Editing a nanobody against a Clostridium transcriptional antiterminator

The starting design is a 119-residue nanobody (VHH) that sits across helices and a loop of a Clostridium transcriptional antiterminator. All structures and binding changes here are computational predictions, not observations.

Target, possibly one domain of the protein: MDLTLRLKLLKDGAQIDEDTYNNLLKIIESFKKDFQIELSEENGGMFITHLAVALERIKKKELVEPIEELIFEEVRNDKNFKKANDILGSLENDINISVPEVERPFILMHIVTLLSK

Starting binder: QVKLEESGGGLVQAGRSLRLSCAASEHTSDIFFIGWFRQAPGKERESVAVIIWLLGRTSYADSVKGRFTISRDNAKKTLYLQMNSLKPEDTAVYYCAARDVNAGRYDSWGQGTQVTVSS

Folding the sequences together gives this model.
Amino acid sequence: MDLTLRLKLLKDGAQIDEDTYNNLLKIIESFKKDFQIELSEENGGMFITHLAVALERIKKKELVEPIEELIFEEVRNDKNFKKANDILGSLENDINISVPEVERPFILMHIVTLLSK
Amino acid sequence: QVKLEESGGGLVQAGRSLRLSCAASEHTSDIFFIGWFRQAPGKERESVAVIIWLLGRTSYADSVKGRFTISRDNAKKTLYLQMNSLKPEDTAVYYCAARDVNAGRYDSWGQGTQVTVSS
Repeated sequence: MDLTLRLKLLKDGAQIDEDTYNNLLKIIESFKKDFQIELSEENGGMFITHLAVALERIKKKELVEPIEELIFEEVRNDKNFKKANDILGSLENDINISVPEVERPFILMHIVTLLSK
Repeated sequence: QVKLEESGGGLVQAGRSLRLSCAASEHTSDIFFIGWFRQAPGKERESVAVIIWLLGRTSYADSVKGRFTISRDNAKKTLYLQMNSLKPEDTAVYYCAARDVNAGRYDSWGQGTQVTVSS
């Protein structure tokens, strides 16, 4: 199963709207083209599902509880943190959505994991 | 929803050890991290030790590094906190908690277990 089928199921199940579906497709393409990471169900299913839910929260202006500093310290100290942060900034530009500061650590954790492969 | 139950607290003399247990009633596949937290009277709850699933790492508060060890027995669905060289400032109610990646909040908090360290 590829990630496109996962996204279609999320949309058909009304967990994401058409706009979010298209933004997630752009993100998947950007990882392949710009960062040479081919997202799959195995390496990217959890990440893409998290992004789907997070993007819908952002549209609804819903807040999440901040990440614990103890945990975010592990993300900031990852050797790939700077690159992960640059990637997230690039993705924000691609979809023209600014990720709230409270959401960024959770997304960055996924990206550093993808980069350490 | 995961139900969490802490045990193993008690009154202990400084310099001694305790081992806390946290039993989970059900396994969750979408846990982002799970860990131990504590709250002393009149203070805010703080993170003590966590297992971060996605990174495959553990992390400890500076105040407990080298003294506390977090571990998990997947077969028993149990999280442990081994607390060595206890100090009076470790006195607190200790909680285990898990955070779901998708929910953006903690799934549930346990009832807590009191640890009291006498000098």

Numbering is sequential along each chain, not by an antibody scheme. In the binder's CDR1, F32 rests on target F106, M109 and H110, and F33 on target E68 and I71. CDR2 residues V50, I52, L54, L55 and S59 cover a largely nonpolar surface around target L70, I71 and M109. In CDR3, R99 hydrogen bonds to the target loop's backbone at E65 and P66 and forms a salt bridge with E68. This design is the initial running best.

1. I52Q/A103V/R105W is strongly disfavored by the calculation. Binder I52 lies against target I71, E74 and M109, so glutamine may bring an amide into a partly greasy site. Tryptophan also removes a positive charge beside target E65. The variant has no reliable placement, so these explanations rest on the old contacts alone.

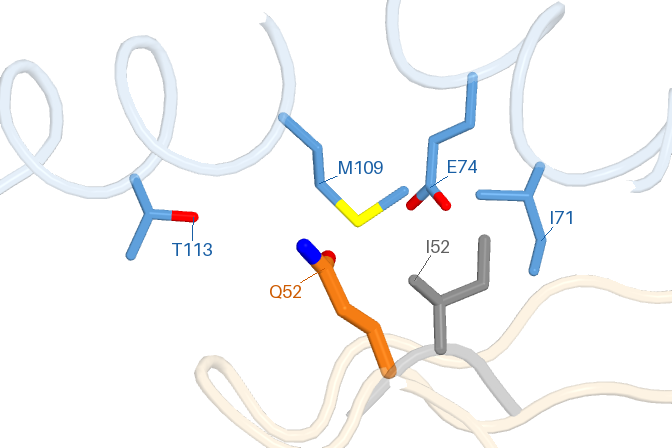
Binder I52Q near target I71, E74 and M109, with the old side chain gray, the new one orange and target residues blue. Only one of the repeated predictions is pictured each time, with dashes for its possible hydrogen bonds; only those that persist from model to model count as bonds in the text.

2. I52F/L54S/L55R is expected to reduce affinity sharply. All three original CDR2 side chains touch target M109. Enlarging one, shrinking another and charging the third plausibly breaks up their nonpolar cover over the methionine, though the new complex is too uncertain to confirm this.

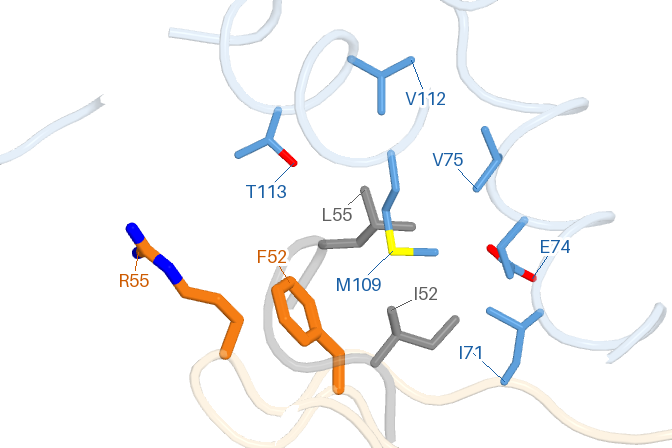
L55R and I52F laid onto the earlier pose, by target I71, E74 and M109.

3. The calculation heavily disfavors F33D/L55Y/S59R. No dependable binding mode emerges. Aspartate replaces a ring lying on target E68 and I71, probably exchanging packing for charge repulsion, while arginine may be too long to reproduce serine's hydrogen bond to the target L70 backbone.

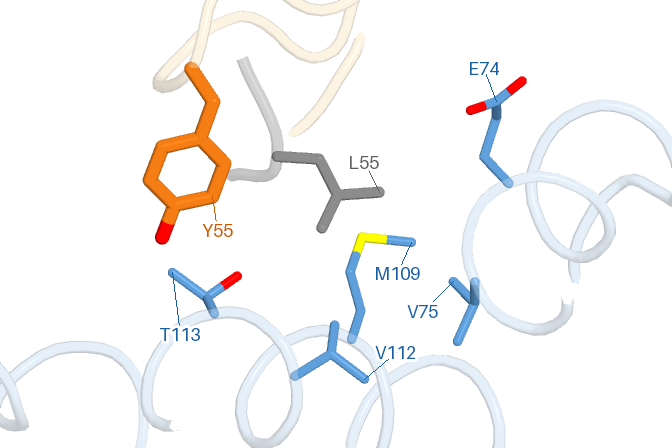
L55Y laid onto the earlier pose, by target E74, V75 and M109.

4. I52R/V101I/Y106W is expected to reduce affinity. Arginine keeps target M109 and hydrogen bonds to T113, but leaves I71 and E74. In CDR3, isoleucine reaches target M46, and tryptophan touches target E68 without tyrosine's hydrogen bond. A charge amid the CDR2 packing may outweigh the added contacts.

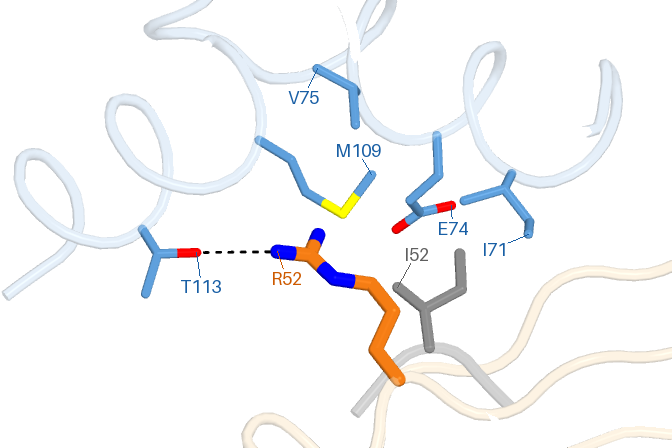
I52R among target I71, E74, M109 and T113.

5. With F33I/V50K/I52D, predicted affinity falls steeply. The three original residues all contact target I71, and binder V50 also meets target L70. Burying two charges against these aliphatic side chains would be costly, a likely explanation although the variant cannot be placed with confidence.

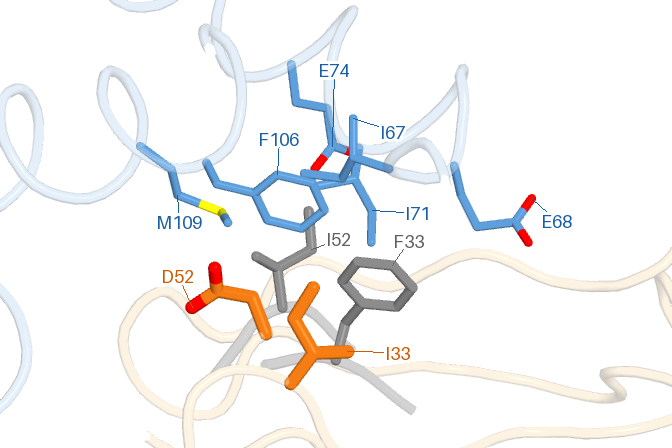
I52D and F33I near target E68, I71 and M109.

6. S29A/L54I/R99S is strongly disfavored. Binder position 29 makes no stable contact either way. Isoleucine keeps leucine's packing partners but loses the backbone hydrogen bond to target T113. Serine retains none of R99's contacts, and binder G104 also releases the target E65 backbone, suggesting that a loosened grip on the loop matters here.

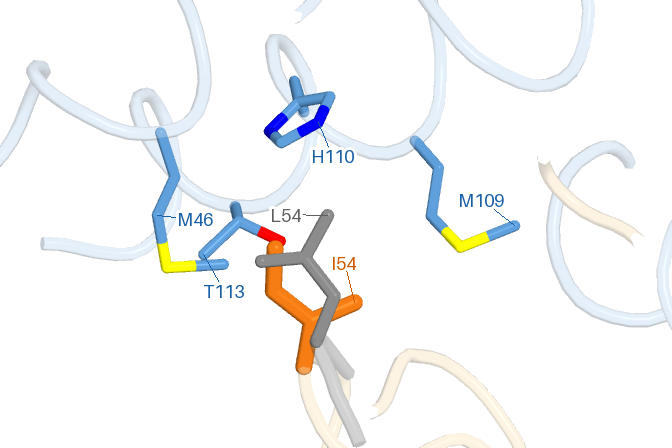
L54I beside target M109, H110 and T113.

7. The calculation disfavors L54N/S59Y. Asparagine abandons target M109, H110 and T113 and only grazes M46. Tyrosine adds contact with target I71 but gives up the hydrogen bond to the L70 backbone. The extra ring apparently cannot repay the loss of that bond and leucine's nonpolar packing.

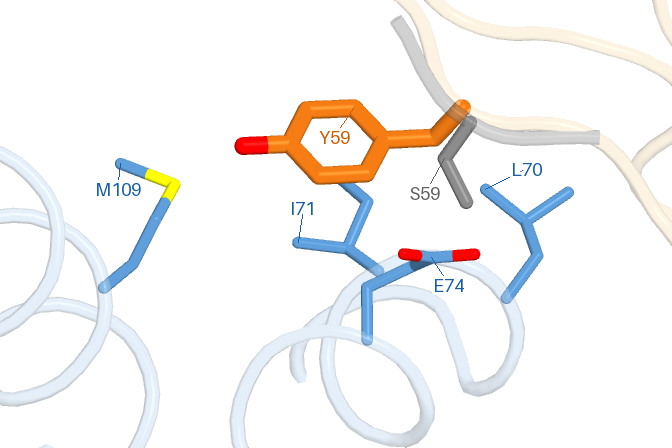
S59Y by target L70, I71 and E74, with the old binder laid onto the new pose.

8. F32I/L54I/S59Y is expected to reduce affinity greatly. Both isoleucines leave target M109 and H110, binder position 32 moving to target H50 and position 54 to target M46. Tyrosine behaves as in trial 7. Since I54 keeps its packing in trial 6, its displacement here probably reflects the combination of edits.

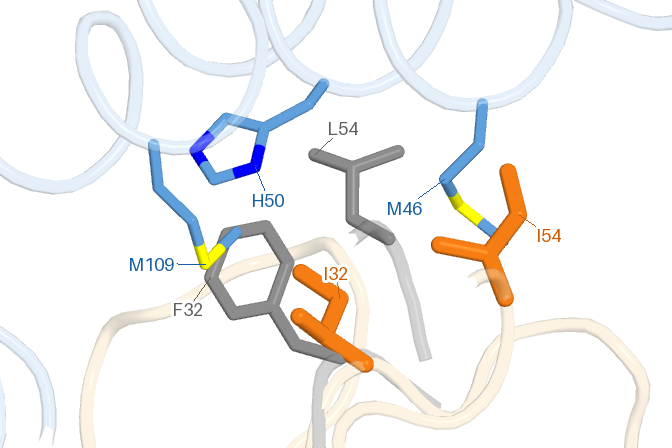
L54I and F32I by target M46, H50 and M109, with the old binder laid onto the new pose.

9. F32S/L55I/Y106H is disfavored by the calculation. Serine loses the ring's contacts with target F106, M109 and H110, and isoleucine only brushes the surface around M109. Histidine shifts the hydrogen bond from target E68 to E65. New polar contacts appear elsewhere, but seemingly cannot replace the hydrophobic packing.

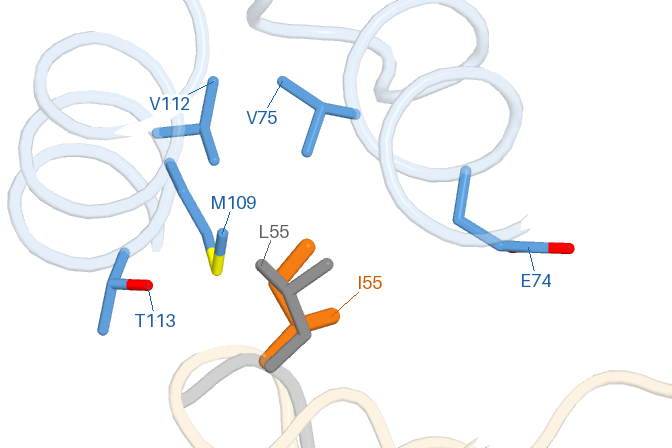
L55I near target E74, M109, V112 and T113.

10. A large reduction in affinity is expected from I52N/L54R/R99N. The binder shifts: N52 makes only glancing contact, R54 leaves target M109, H110 and T113 for M46, and N99 no longer holds the target loop. The likely problem is weakening the CDR2 and CDR3 anchors together.

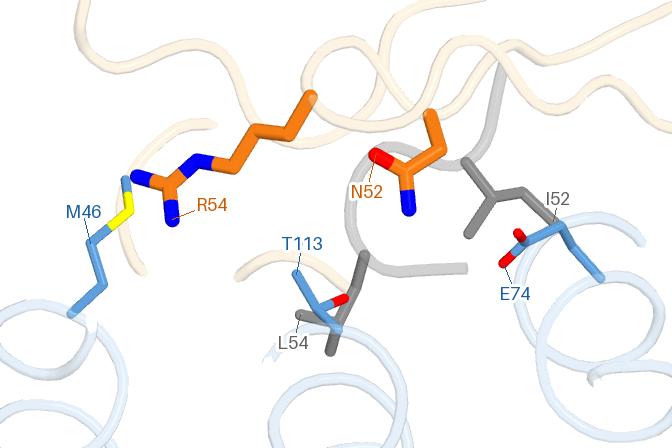
L54R and I52N by target M46, E74 and T113, with the old binder laid onto the new pose.

11. F32L/V101Y/G104S is favored by the calculation and becomes the running best. Leucine preserves packing on target F106 and M109. Where valine hardly reaches target H50, tyrosine lies on M46 and T49, with backbone hydrogen bonding to H50 and H110. Serine loses the backbone bond to target E65, although binder R105 gains a salt bridge there. The wider footprint at position 101 plausibly helps, but no edit is isolated.

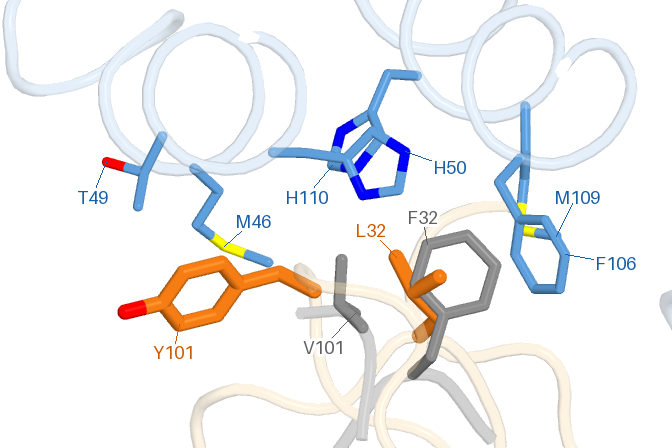
F32L and V101Y with target M46, T49, H50, F106 and M109.

12. L55N/R99T/Y101F is expected to reduce affinity sharply. Phenylalanine still covers target M46 and T49, so the other edits look more suspect. Asparagine trades packing on target E74, V75 and M109 for contact and a hydrogen bond with T113. Threonine, like the other short replacements for binder R99, loses hold of the acidic loop.

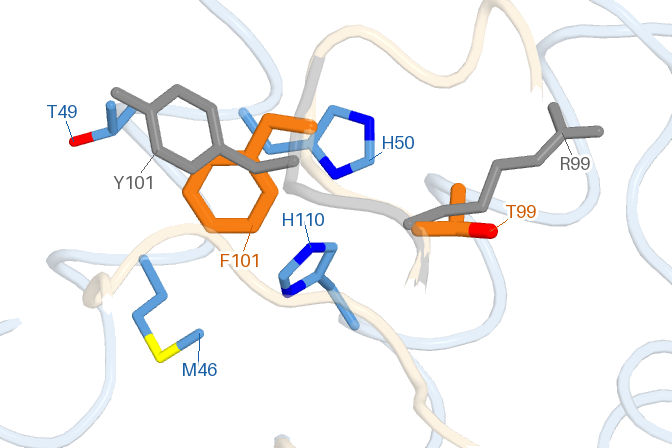
Y101F and R99T with target M46, T49 and H50, the old binder laid onto the new pose.

13. The calculation strongly disfavors L55Y/Y101P. Tyrosine at 55 gains hydrogen bonds to target D78 and the E74 backbone, but leaves M109. Proline keeps a backbone bond to target H50 while uncovering M46 and T49, and binder L54 loses its bond to target T113. Again, added polar contacts seem a poor trade for lost packing.

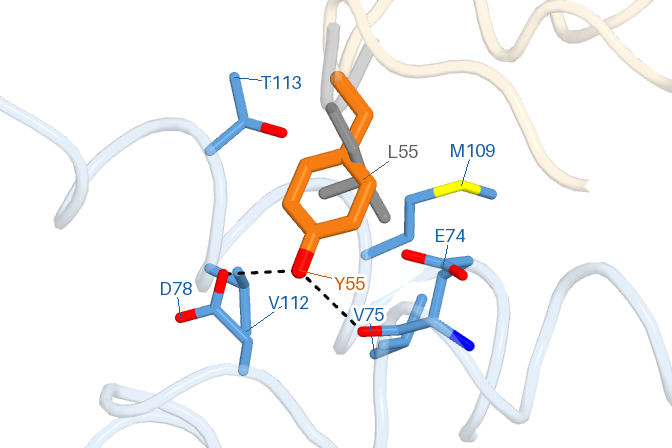
L55Y among target E74, V75, D78 and V112.

14. S104P/Y106W is expected to enhance affinity, and both edits carry forward. Neither position has a stable contact in the running best. Proline now rests on target V64 and restores the backbone bond to E65, perhaps by stiffening CDR3. Tryptophan lies against target E68 and hydrogen bonds to it, adding a backbone bond to E65. Its appearance in disfavored trial 4 suggests that the accompanying edits matter.

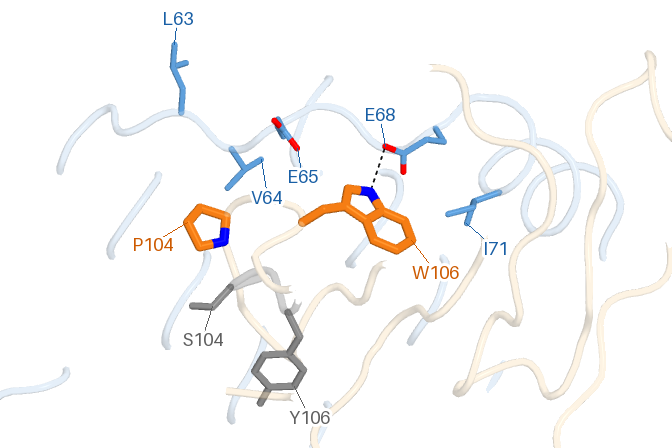
Y106W and S104P by target V64, E65 and E68, with the old binder laid onto the new pose.

15. The calculation favors R57K/Y101L/N102G, making it the running best. Binder K57 keeps the salt bridge to target E74, though not the one to D78. Leucine covers target M46, T49 and H50, so this patch does not seem to need a ring. Glycine gives up contact with target V53 but makes backbone bonds to target H50 and R57, possibly because its flexibility lets CDR3 settle closer.

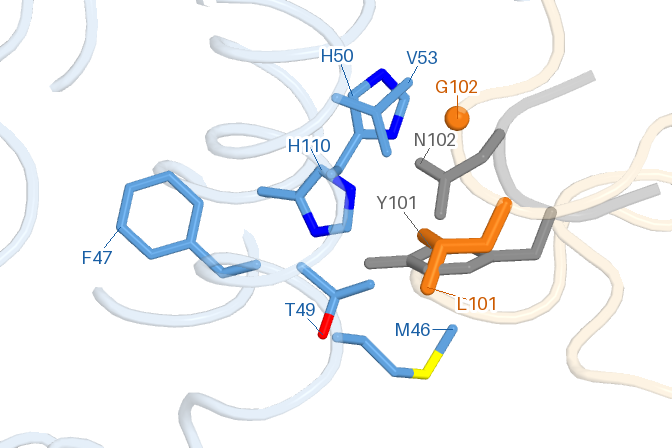
Y101L and N102G near target M46, T49, H50 and V53.

16. For F33R/I52Y/A103D, expected affinity is greatly reduced. Binder F33 by now nestles among target I67, I71, F106 and M109, an unpromising place for a charge, and tyrosine at 52 may crowd the same area. Without a trustworthy pose, the new contacts are unknown.

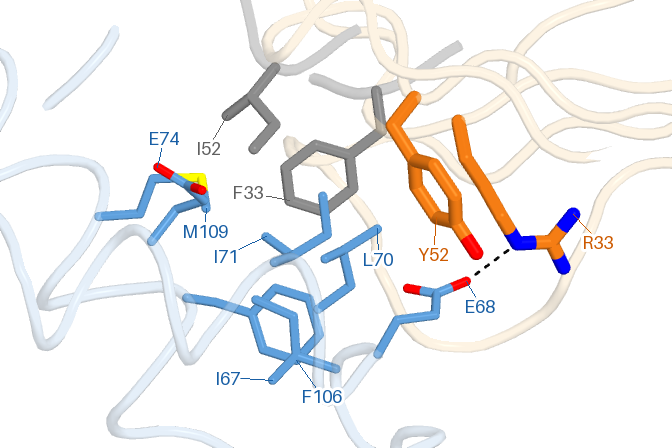
F33R and I52Y with target I67, I71, F106 and M109.

17. L32S/S59G/W106R is heavily disfavored by the calculation. Serine at 32 loses target F106 and M109, glycine loses the hydrogen bond to target L70, and arginine fails to engage target E68 despite its complementary charge. Binder F33 also sheds much of its packing, suggesting that the damage spreads beyond the edited sites.

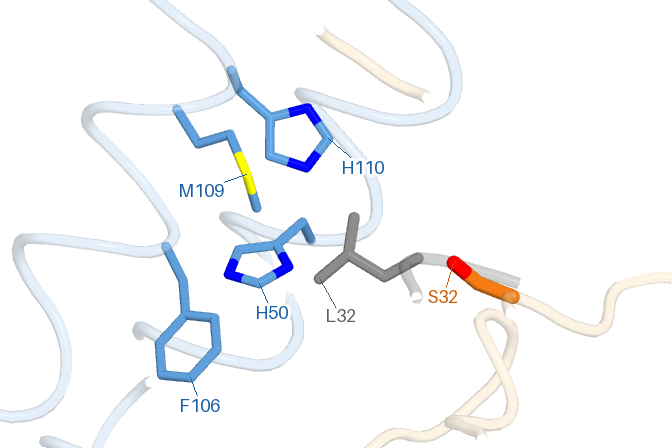
L32S near target F106, M109 and H110.

18. Reduced affinity is expected for L32Y/K57S/G102E. Tyrosine moves from target F106 and M109 to M46, and serine cannot keep the salt bridge to target E74. Glutamate touches target V53 but lacks glycine's backbone bonds. Any of these losses could contribute.

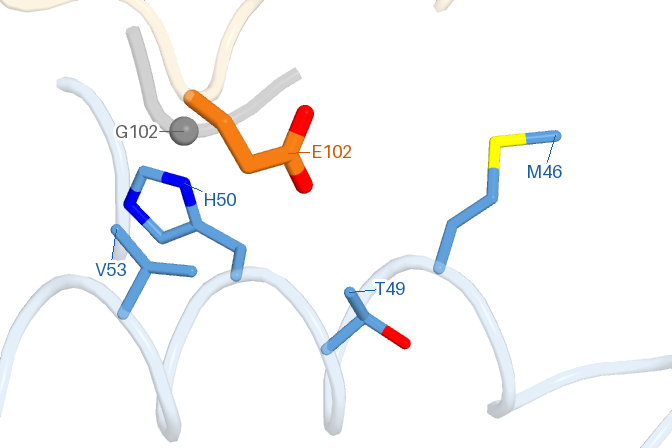
G102E beside target T49, H50 and V53.

19. F33I/S59L/P104V is strongly disfavored. Isoleucine keeps most of the ring's partners but misses target F106. Leucine and valine each gain packing while losing a hydrogen bond to the target backbone, at L70 and E65 respectively. Binder S47 and V50 also come off target L70, so nonpolar character alone seems insufficient without the matching shape.

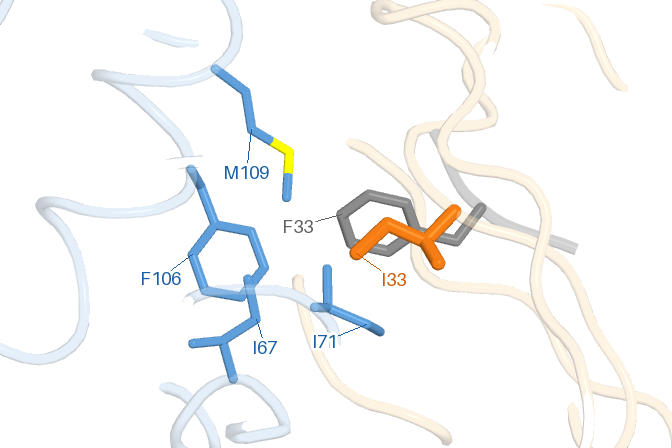
F33I among target I67, I71, F106 and M109.

The overall best is the design from trial 15, which carries F32L/R57K/V101L/N102G/G104P/Y106W relative to the start. The calculation strongly favors it over the starting design and predicts its interface with confidence.

Final binder: QVKLEESGGGLVQAGRSLRLSCAASEHTSDILFIGWFRQAPGKERESVAVIIWLLGKTSYADSVKGRFTISRDNAKKTLYLQMNSLKPEDTAVYYCAARDLGAPRWDSWGQGTQVTVSS

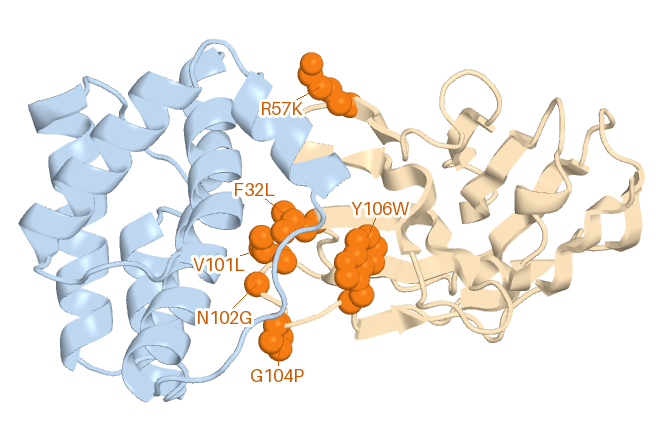
The whole final complex, with the target pale blue, the binder pale orange and side chains that differ from the start as orange spheres.

Because every trial combines edits, the preferences at single positions are inferences. On the target's helices, the predictions favor a nonpolar core: binder L32 and F33 against target F106 and M109, with aliphatic V50, I52, L54 and L55 covering the surface from target L70 and I71 to M109 and H110. Leucine or tyrosine at binder position 101 extends that cover to target M46 and T49.

Around this core, they favor residues that support specific polar contacts. Binder R99 and P104 hold the target loop's backbone at E65, and binder W106 engages target E68. Small binder residues S59 and G102 supply hydrogen bonds, and a positive side chain at binder position 57 pairs with target E74.

The predictions argue against charged or strongly polar side chains in the core, serine at binder position 32, shortening binder R99, and bulky replacements for S59 or G102. New contacts at the edge generally do not appear to compensate for uncovering the hydrophobic center or releasing the target loop.